The starting design was an antibody Fv modelled against the strands and adjoining loops of a restriction endonuclease from Gammaproteobacteria, or possibly one domain of it. All structures and effects on binding came from computer modelling rather than measurement.

Target sequence: MNELLINKTYSCPYCGERIDTFIDTSQGNHQTVEDCSVCCRPIELNIEIDISSQEVNLTAQTDSE

Starting design: VH: EVQLVESGGGLVQPGGSLRLSCAASGFTVSNRDMTWVRQAPGKGLEWIGYIDSSDGYTYYASWAKSRSTISRDTSKNTVYLQMGSLRAEDMAVYYCARENLVLGAAMDAWGQGTTVTVSS VL: AIRMTQSPSSFSASTGDRVTITCQASESIGKLLSWYQQKPGKAPKLLIYYASNLLSGVPSRFSGSGSGTDFTLTISSLQPEDFATYYCAQGLLTPDTERVFGGGTKVEIK

A model of the two together, with the target as the first chain:
């Protein structure tokens, strides 16, 4: 098992369903996009990782145009 | 130094409610998932529910869902548990604990607990 | 919700014995399992995460193994300070996953 991948959950900003995802902690702070597993719309994820405190924060936003 | 201090325990009547506080120091409660766990005298550990660090979402064990509320006040660095309709089986030591997402949500810090006694 | 079955519920052992405690999940949890030690009158204390990783400061006589549904905690040479109750707990798998503890194993020193 790759211990650098961690589980995290969040609420889809479009449909409100609770979504699970994996965070790659080796990248540090990063942004990514994934489709909601329920409504299929693209979600922007902002991931903040503080390695020294072992804190992970995930902010989910709609894909604004 | 990470520290969690529960308070608000004591004697309650059947049908009453509890309102517990968990004051944290050495870290910010909004940066970690926080959980409540209880232990009846002579019994095992029983998870109650948690509050998500990122968005404040709360989730409860099915037995606790209808009568429990977990909340937080980030300005006081404190997490709360409110539970109503208390019965004798709710007599327990109530712990708050800090989860660590990097460790698979293992509970890496615990308070000393606060005791709730339900009279009869 | 996942059920965690822990065995035995209690037993007595002598100093120096190898002690094995088992935990079984009702469905696969991968390696998302932790072990806790609780001494009388004290809060639980994390020993092992991800089934086999020792938390810093935990004595090397403790070890964990397993994945899927079957997990073990082993104390290779029991010490007097290891008298305690041990709990397994599953970690975060999916949205709305309940955290579930095993029923506990009380280890008594003869």
């Amino acid at each position: 098992m790759n211990e650098l991948l961690i589980n995290k959950t969040y609420s889809c900003p479009y449909c409100g369903e609770r979504i699970d995802t994996f965070i790659d902690t080796s990248q540090g702070n990063h942004q990514t996009v994934e489709d909601c597993s329920v409504c299929c719309r693209p979600i922007e994820l902002n991931i903040e990782i503080d390695i020294s405190s072992q804190e992970v924060n995930l902010t989910a936003q709609t894909d604004s145009e | 130094e990470v520290q969690l201090v529960e308070s608000g325990g004591g004697l309650v009547q059947p049908g009453g409610s509890l309102r517990l506080s968990c004051a944290a120091s050495g870290f910010t409660v909004s940066n970690r998932d926080m959980t409540w766990v209880r232990q009846a005298p002579g019994k095992g550990l029983e998870w109650i529910g948690y509050i998500d660090s990122s968005d404040g979402y709360t989730y409860y064990a099915s037995w606790a869902k209808s009568r429990s509320t977990i909340s937080r006040d980030t300005s006081k660095n404190t997490v709360y548990l409110q539970m109503g309709s208390l019965r004798a089986e709710d007599m327990a030591v109530y712990y708050c604990a800090r989860e660590n997402l990097v460790l698979g949500a293992a509970m890496d810090a615990w308070g000393q607990g606060t005791t709730v006694t339900v009279s009869s | 919700a996942i059920r965690m079955t822990q065995s035995p519920s209690s037993f007595s052992a002598s100093t120096g014995d190898r002690v094995t405690i088992t935990c079984q999940a009702s469905e696969s949890i991968g390696k998302l399992l932790s072990w806790y030690q609780q001494k009388p009158g004290k809060a639980p204390k994390l020993l092992i995460y991800y089934a086999s990783n020792l938390l810093s400061g935990v004595p090397s006589r403790f070890s964990g193994s397993g994945s899927g549904t079957d997990f073990t905690l082993t104390i290779s040479s029991l010490q007097p300070e290891d008298f305690a109750t041990y709990y397994c707990a599953q970690g975060l798998l999916t949205p709305d996953t309940e955290r579930v503890f095993g029923g506990g194993t009380k280890v008594e020193i003869k």

Residues are numbered sequentially along each chain, with antibody residues marked VH or VL. In CDR-H2, VH D52 formed salt bridges with target K8 and R18, while VH D55 also paired with that arginine and VH Y57 lay against it. VH S54 hydrogen-bonded to target N57 and the L58 backbone. From CDR-H1 and CDR-H3, VH N31, R32, N100 and V102 met the target's S53 to E55 stretch, and VH L101 rested on target K8. On the light-chain side, VL N53 reached target E3, VL L92 met target N7, and VL P95 covered target T9 and R18 to D20.

The first mutant, VH N100->Q in CDR-H3, ranked far lower than the starting design. The asparagine had hydrogen-bonded to target Q54, whereas the mutant could not be placed reliably on the target. Glutamine carries the same amide one methylene farther out, so side-chain length probably mattered here. The starting design remained the working design.

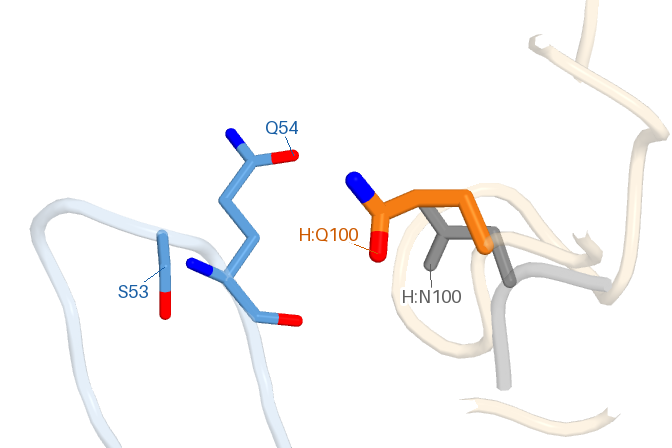
VH N100->Q is shown beside target S53 and Q54, with the old side chain gray, the new one orange and target residues blue. Each close-up shows one of several predicted models, with close polar atoms joined by dashes; the text follows the consensus of the predictions, so the two can differ.

With VH L101->M, next door in the same loop, predicted affinity fell sharply. Methionine kept the leucine's contact with target K8 and added I6 and V56. Elsewhere, VH Y59 gained hydrogen bonds to target T9 and R18, while VL P95 lost contact with that arginine. These contacts did not readily explain the fall, although a flexible side chain may have cost more to hold in place than branched leucine.

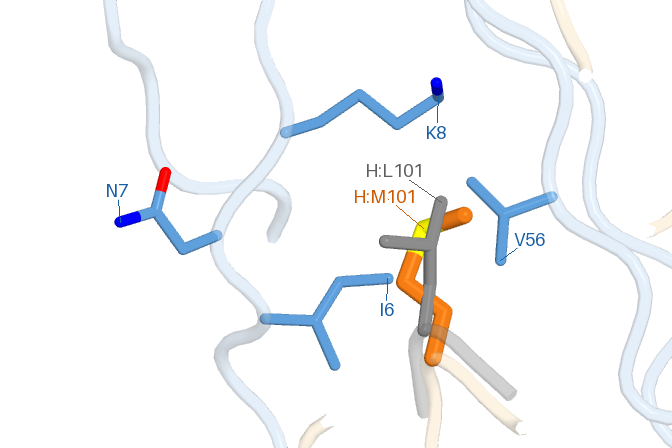
VH L101->M is shown with target I6, N7, K8 and V56.

VH N31->H, in CDR-H1, was predicted to be advantageous and entered the working design. Like the asparagine, histidine both hydrogen-bonded to target E55 and lay against it. Its ring may have offered the glutamate a broader surface or a better-placed donor, but the contacts themselves showed no clear reason for the gain.

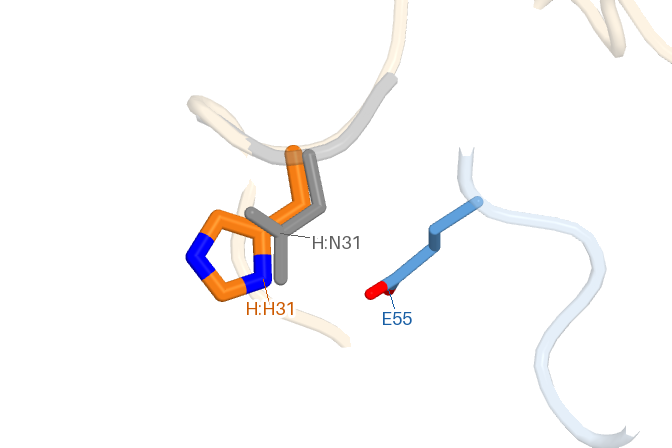
VH N31->H is shown next to target E55.

The modelled interaction got weaker with VL L92->Q in CDR-L3. In the working design the leucine now only grazed target N7, and glutamine made a hydrogen bond to that residue's backbone. A polar group must shed water to form such a bond, and the exchange may not have paid off here. Leucine was kept.

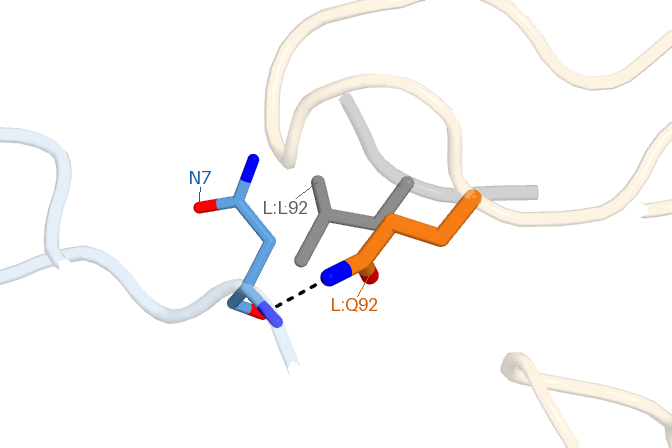
VL L92->Q is shown next to target N7.

In CDR-H2, VH Y57->K was predicted to be severely damaging and was dropped. The tyrosine had rested against target R18, and with lysine there was no dependable model of the complex. An aromatic ring offers a flat face to arginine, so the likely problem was the loss of that face, perhaps compounded by bringing two positive charges together.

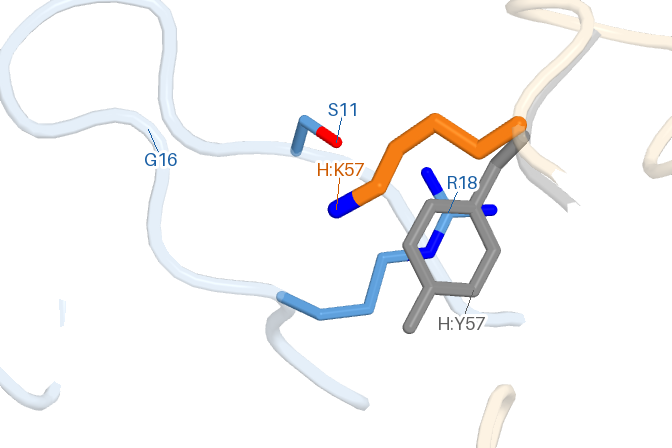
VH Y57->K is overlaid on the earlier design's pose, with target S11, G16 and R18.

VH S54->Q, also in CDR-H2, ranked lower than the working design. Glutamine preserved the serine's hydrogen bond to the target L58 backbone but merely leaned on target N57, to which serine had hydrogen-bonded. A new bond from VH Y59 to target T9 did not make up the difference. The short hydroxyl side chain seemed the better fit beside this strand, and it stayed.

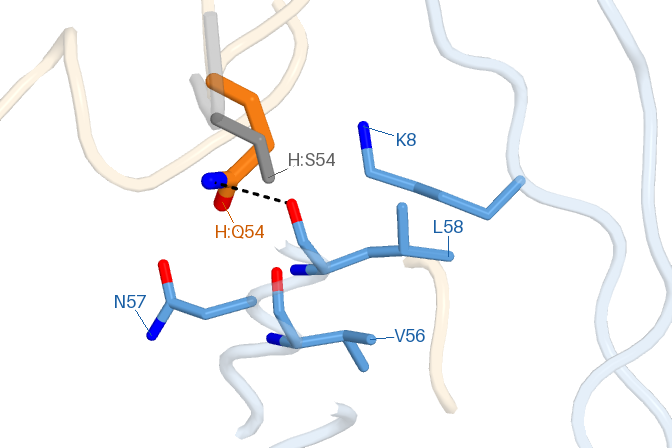
VH S54->Q is shown with target K8, V56, N57 and L58.

Predicted affinity fell steeply with VH D52->G in the same loop. The aspartate had bridged target K8 and R18, and without it the antibody's position became uncertain. Glycine removes the carboxylate and also makes a backbone more flexible, so lost charge pairing, a looser loop or both could have been responsible. The change was discarded.

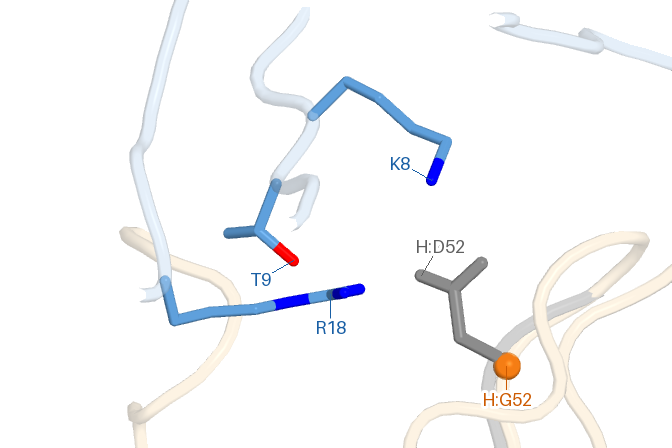
VH D52->G is overlaid on the earlier design's pose, with target K8, T9 and R18.

The mutant VH Y57->Q ranked far lower and was set aside. It lacked the ring that had lain on target R18 and yielded no trustworthy binding arrangement. Because glutamine is neutral, charge repulsion could not account for both this result and the one with lysine. The missing tyrosine surface was the simpler inference.

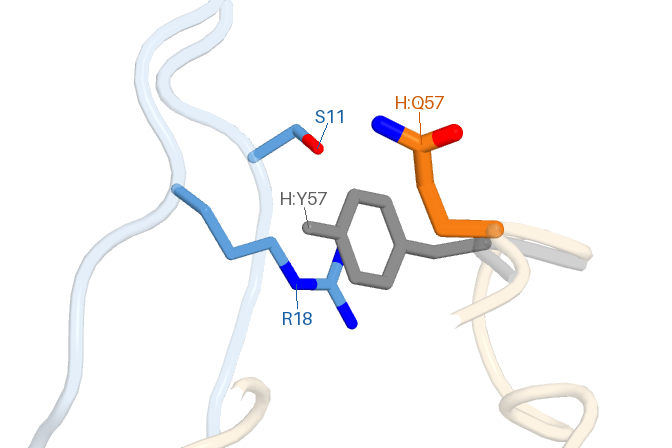
VH Y57->Q is overlaid on the earlier design's pose, with target S11 and R18.

Back in CDR-H3, VH L101->K made the modelled interaction much weaker. Leucine had packed against target K8, whose long side chain is largely hydrocarbon, but the mutant had no well-defined placement. A lysine there might have repelled the target's own. Since neutral methionine had also fared badly, leucine's shape probably mattered as well, and it was retained.

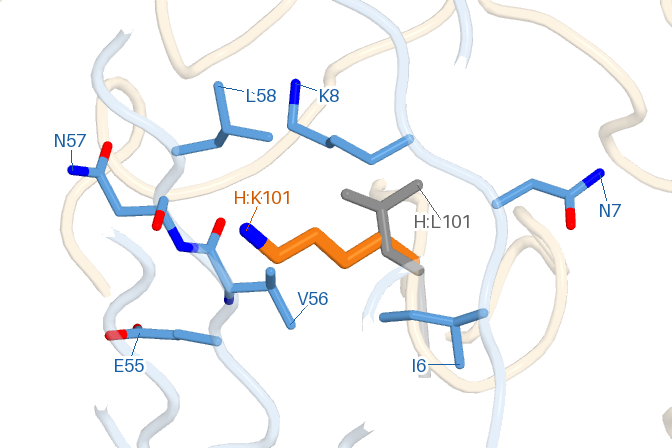
VH L101->K is overlaid on the earlier design's pose, with target I6 to K8 and E55 to L58.

VL L93->I, in CDR-L3, was predicted to be tolerated, ranking about level with the working design. Leucine had used its backbone to hydrogen-bond to target N7, whereas isoleucine lay against target T9. With two such similar hydrophobic residues, one contact appeared to compensate for the other. The change was not carried forward.

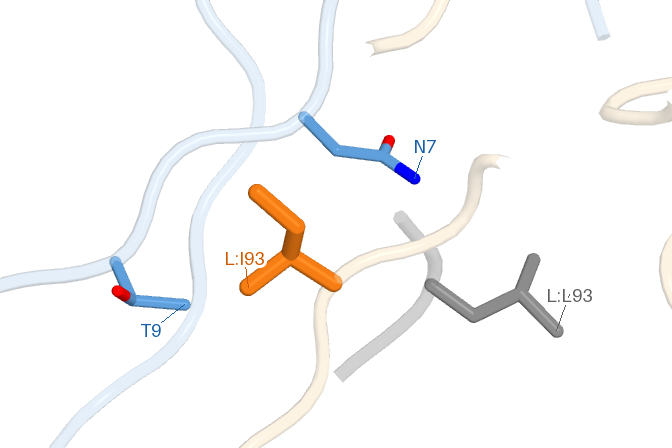
VL L93->I is shown with target N7 and T9.

VH D55->V in CDR-H2 brought a large fall in predicted affinity. The aspartate had formed a salt bridge with target R18, and the valine mutant could not be positioned with any certainty. Valine offers arginine neither a charge nor a side-chain hydrogen bond, which suggested that the remaining VH D52 could not secure this patch alone. The aspartate stayed.

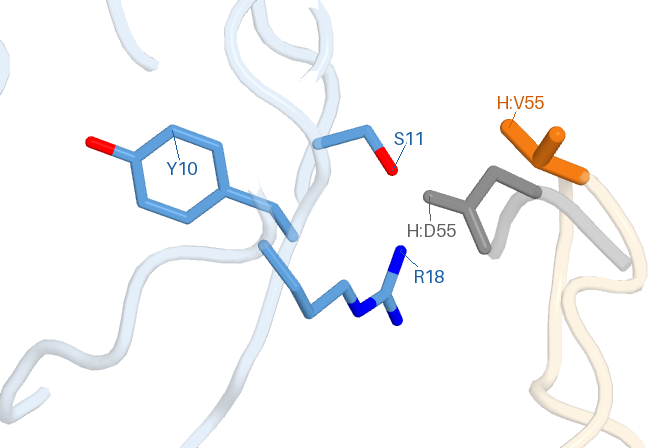
VH D55->V is overlaid on the earlier design's pose, with target Y10, S11 and R18.

The CDR-H1 change VH R32->H was predicted to be highly damaging. Arginine had hydrogen-bonded to the backbone of target S53 and Q54, while the shorter histidine bonded to and rested on target E55. The effects spread: VH S54 traded its bonds to target N57 and L58 for one to K8, and VH N100 lost its packing against target Q54. New bonds from VH D52 to target T9 and from VH D55 to the target S11 backbone did not compensate. Arginine was kept, its reach apparently helping to align the wider interface.

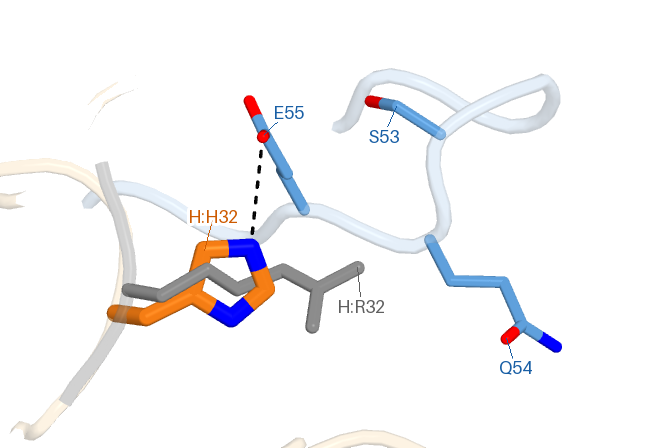
VH R32->H is shown with target S53, Q54 and E55.

With VL Y50->K in CDR-L2, predicted affinity rose. The tyrosine had packed against target E3, whereas lysine made only glancing contact with target E3 and L5. Opposite charges attract without close packing, so a positive side chain near the glutamate may have helped, although no salt bridge was seen. This change joined VH H31 in the working design.

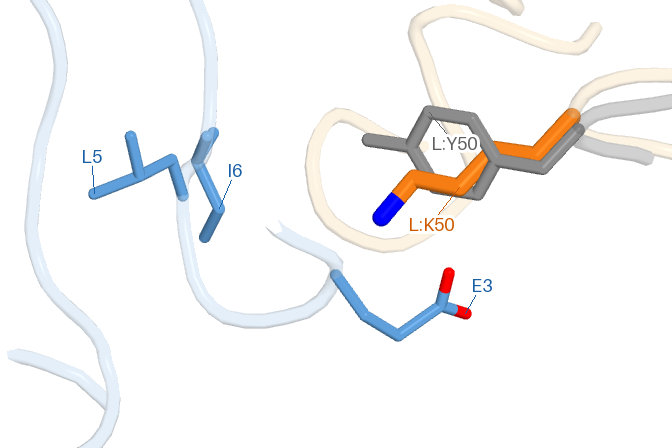
VL Y50->K is shown with target E3, L5 and I6.

On the other chain, VH Y50->E in CDR-H2 left the modelled interaction essentially unchanged. The tyrosine had only brushed target T9 and R18, and glutamate found no consistent partner, though VH Y59 gained hydrogen bonds to both of those residues. Simply adding an acid near the target's basic patch seemed to bring no benefit, and the working design kept its tyrosine.

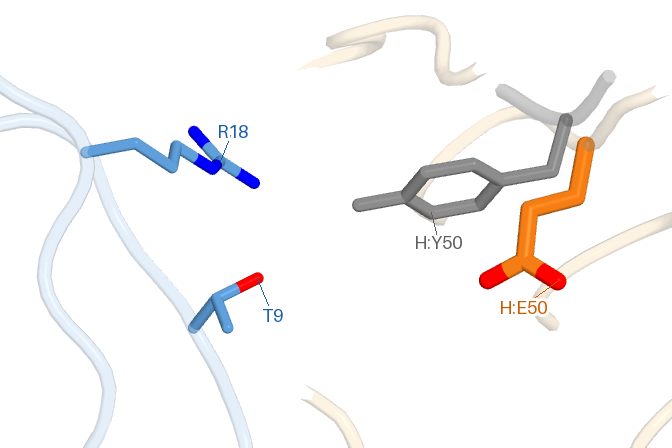
VH Y50->E is shown with target T9 and R18.

VL G91->H, in CDR-L3, ranked lower and was not adopted. Glycine had been just within reach of target N7, and histidine made no lasting contact with the target. Meanwhile, the VL L93 backbone lost its hydrogen bond to target N7, and VH R32 lost its bond to the target Q54 backbone. The added bulk probably disturbed the surrounding loops without contributing anything of its own.

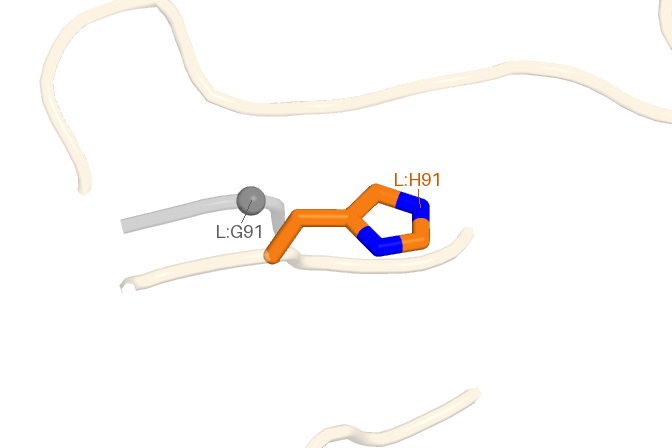
VL G91->H is shown with no target residue close enough to be drawn.

The modelled interaction became far weaker with VH Y57->H in CDR-H2. No reliable arrangement replaced the tyrosine's packing on target R18. Histidine is aromatic too, but its ring is smaller and more polar, so aromatic character alone appeared insufficient. The working design was unchanged.

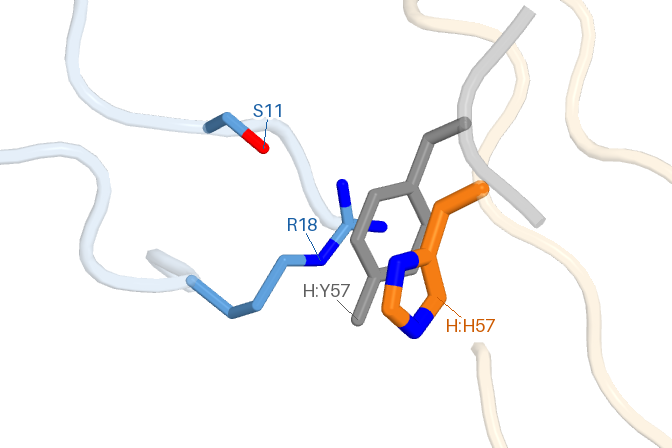
VH Y57->H is shown with target S11 and R18.

At the same position, VH Y57->L ranked far lower. Leucine is hydrophobic but lacks the flat face that had met target R18, and the mutant's placement was unresolved. Taken with lysine, glutamine and histidine, this pointed to a need for tyrosine's broad ring, possibly with its hydroxyl. Tyrosine again stayed.

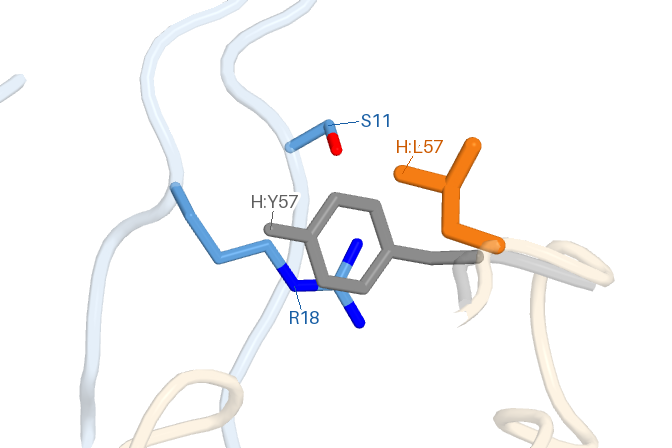
VH Y57->L is overlaid on the earlier design's pose, with target S11 and R18.

VH D55->N, nearby in CDR-H2, was predicted to be very damaging and was left out. Asparagine nearly matches aspartate in size and shape but cannot make its salt bridge to target R18, and no convincing complex emerged. This close comparison implicated the negative charge more directly than valine had.

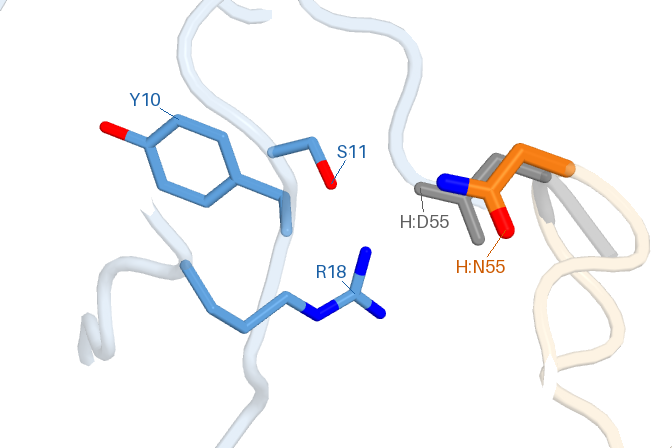
VH D55->N is overlaid on the earlier design's pose, with target Y10, S11 and R18.

The best design overall carried VH N31->H + VL Y50->K. It ranked far higher than the starting design, and its interface was predicted with moderate confidence.

Final design: VH: EVQLVESGGGLVQPGGSLRLSCAASGFTVSHRDMTWVRQAPGKGLEWIGYIDSSDGYTYYASWAKSRSTISRDTSKNTVYLQMGSLRAEDMAVYYCARENLVLGAAMDAWGQGTTVTVSS VL: AIRMTQSPSSFSASTGDRVTITCQASESIGKLLSWYQQKPGKAPKLLIYKASNLLSGVPSRFSGSGSGTDFTLTISSLQPEDFATYYCAQGLLTPDTERVFGGGTKVEIK

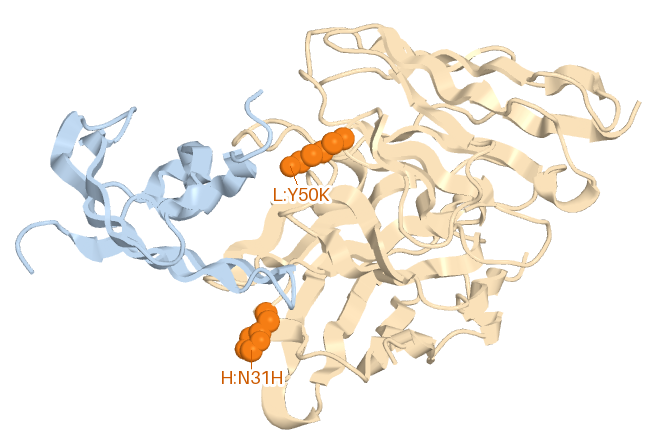
The whole final complex is shown with the target pale blue, the binder pale orange and the side chains that differ from the start as orange spheres.

The predictions favored a binder built around target K8 and R18, with aspartates at VH 52 and 55 to pair with the charges, tyrosine at VH 57 against the arginine and leucine at VH 101 against the lysine. Along target S53 to L58, they favored hydrogen-bonding side chains of particular lengths: a long arginine at VH 32, a short asparagine at VH 100 and a small serine at VH 54. VH V102 and VL P95 supplied further packing but were never varied. Both gains in predicted affinity arose near target glutamates, with histidine at VH 31 beside target E55 and lysine at VL 50 near target E3.

The predictions disfavored removing either of those CDR-H2 acids, replacing the tyrosine on target R18, adding bulk at VL 91 or putting glutamine at VL 92. VL 93 and VH 50 each tolerated the one change tried, but at the central positions even conservative changes were costly, and extra contacts alone did not signal a stronger modelled interaction.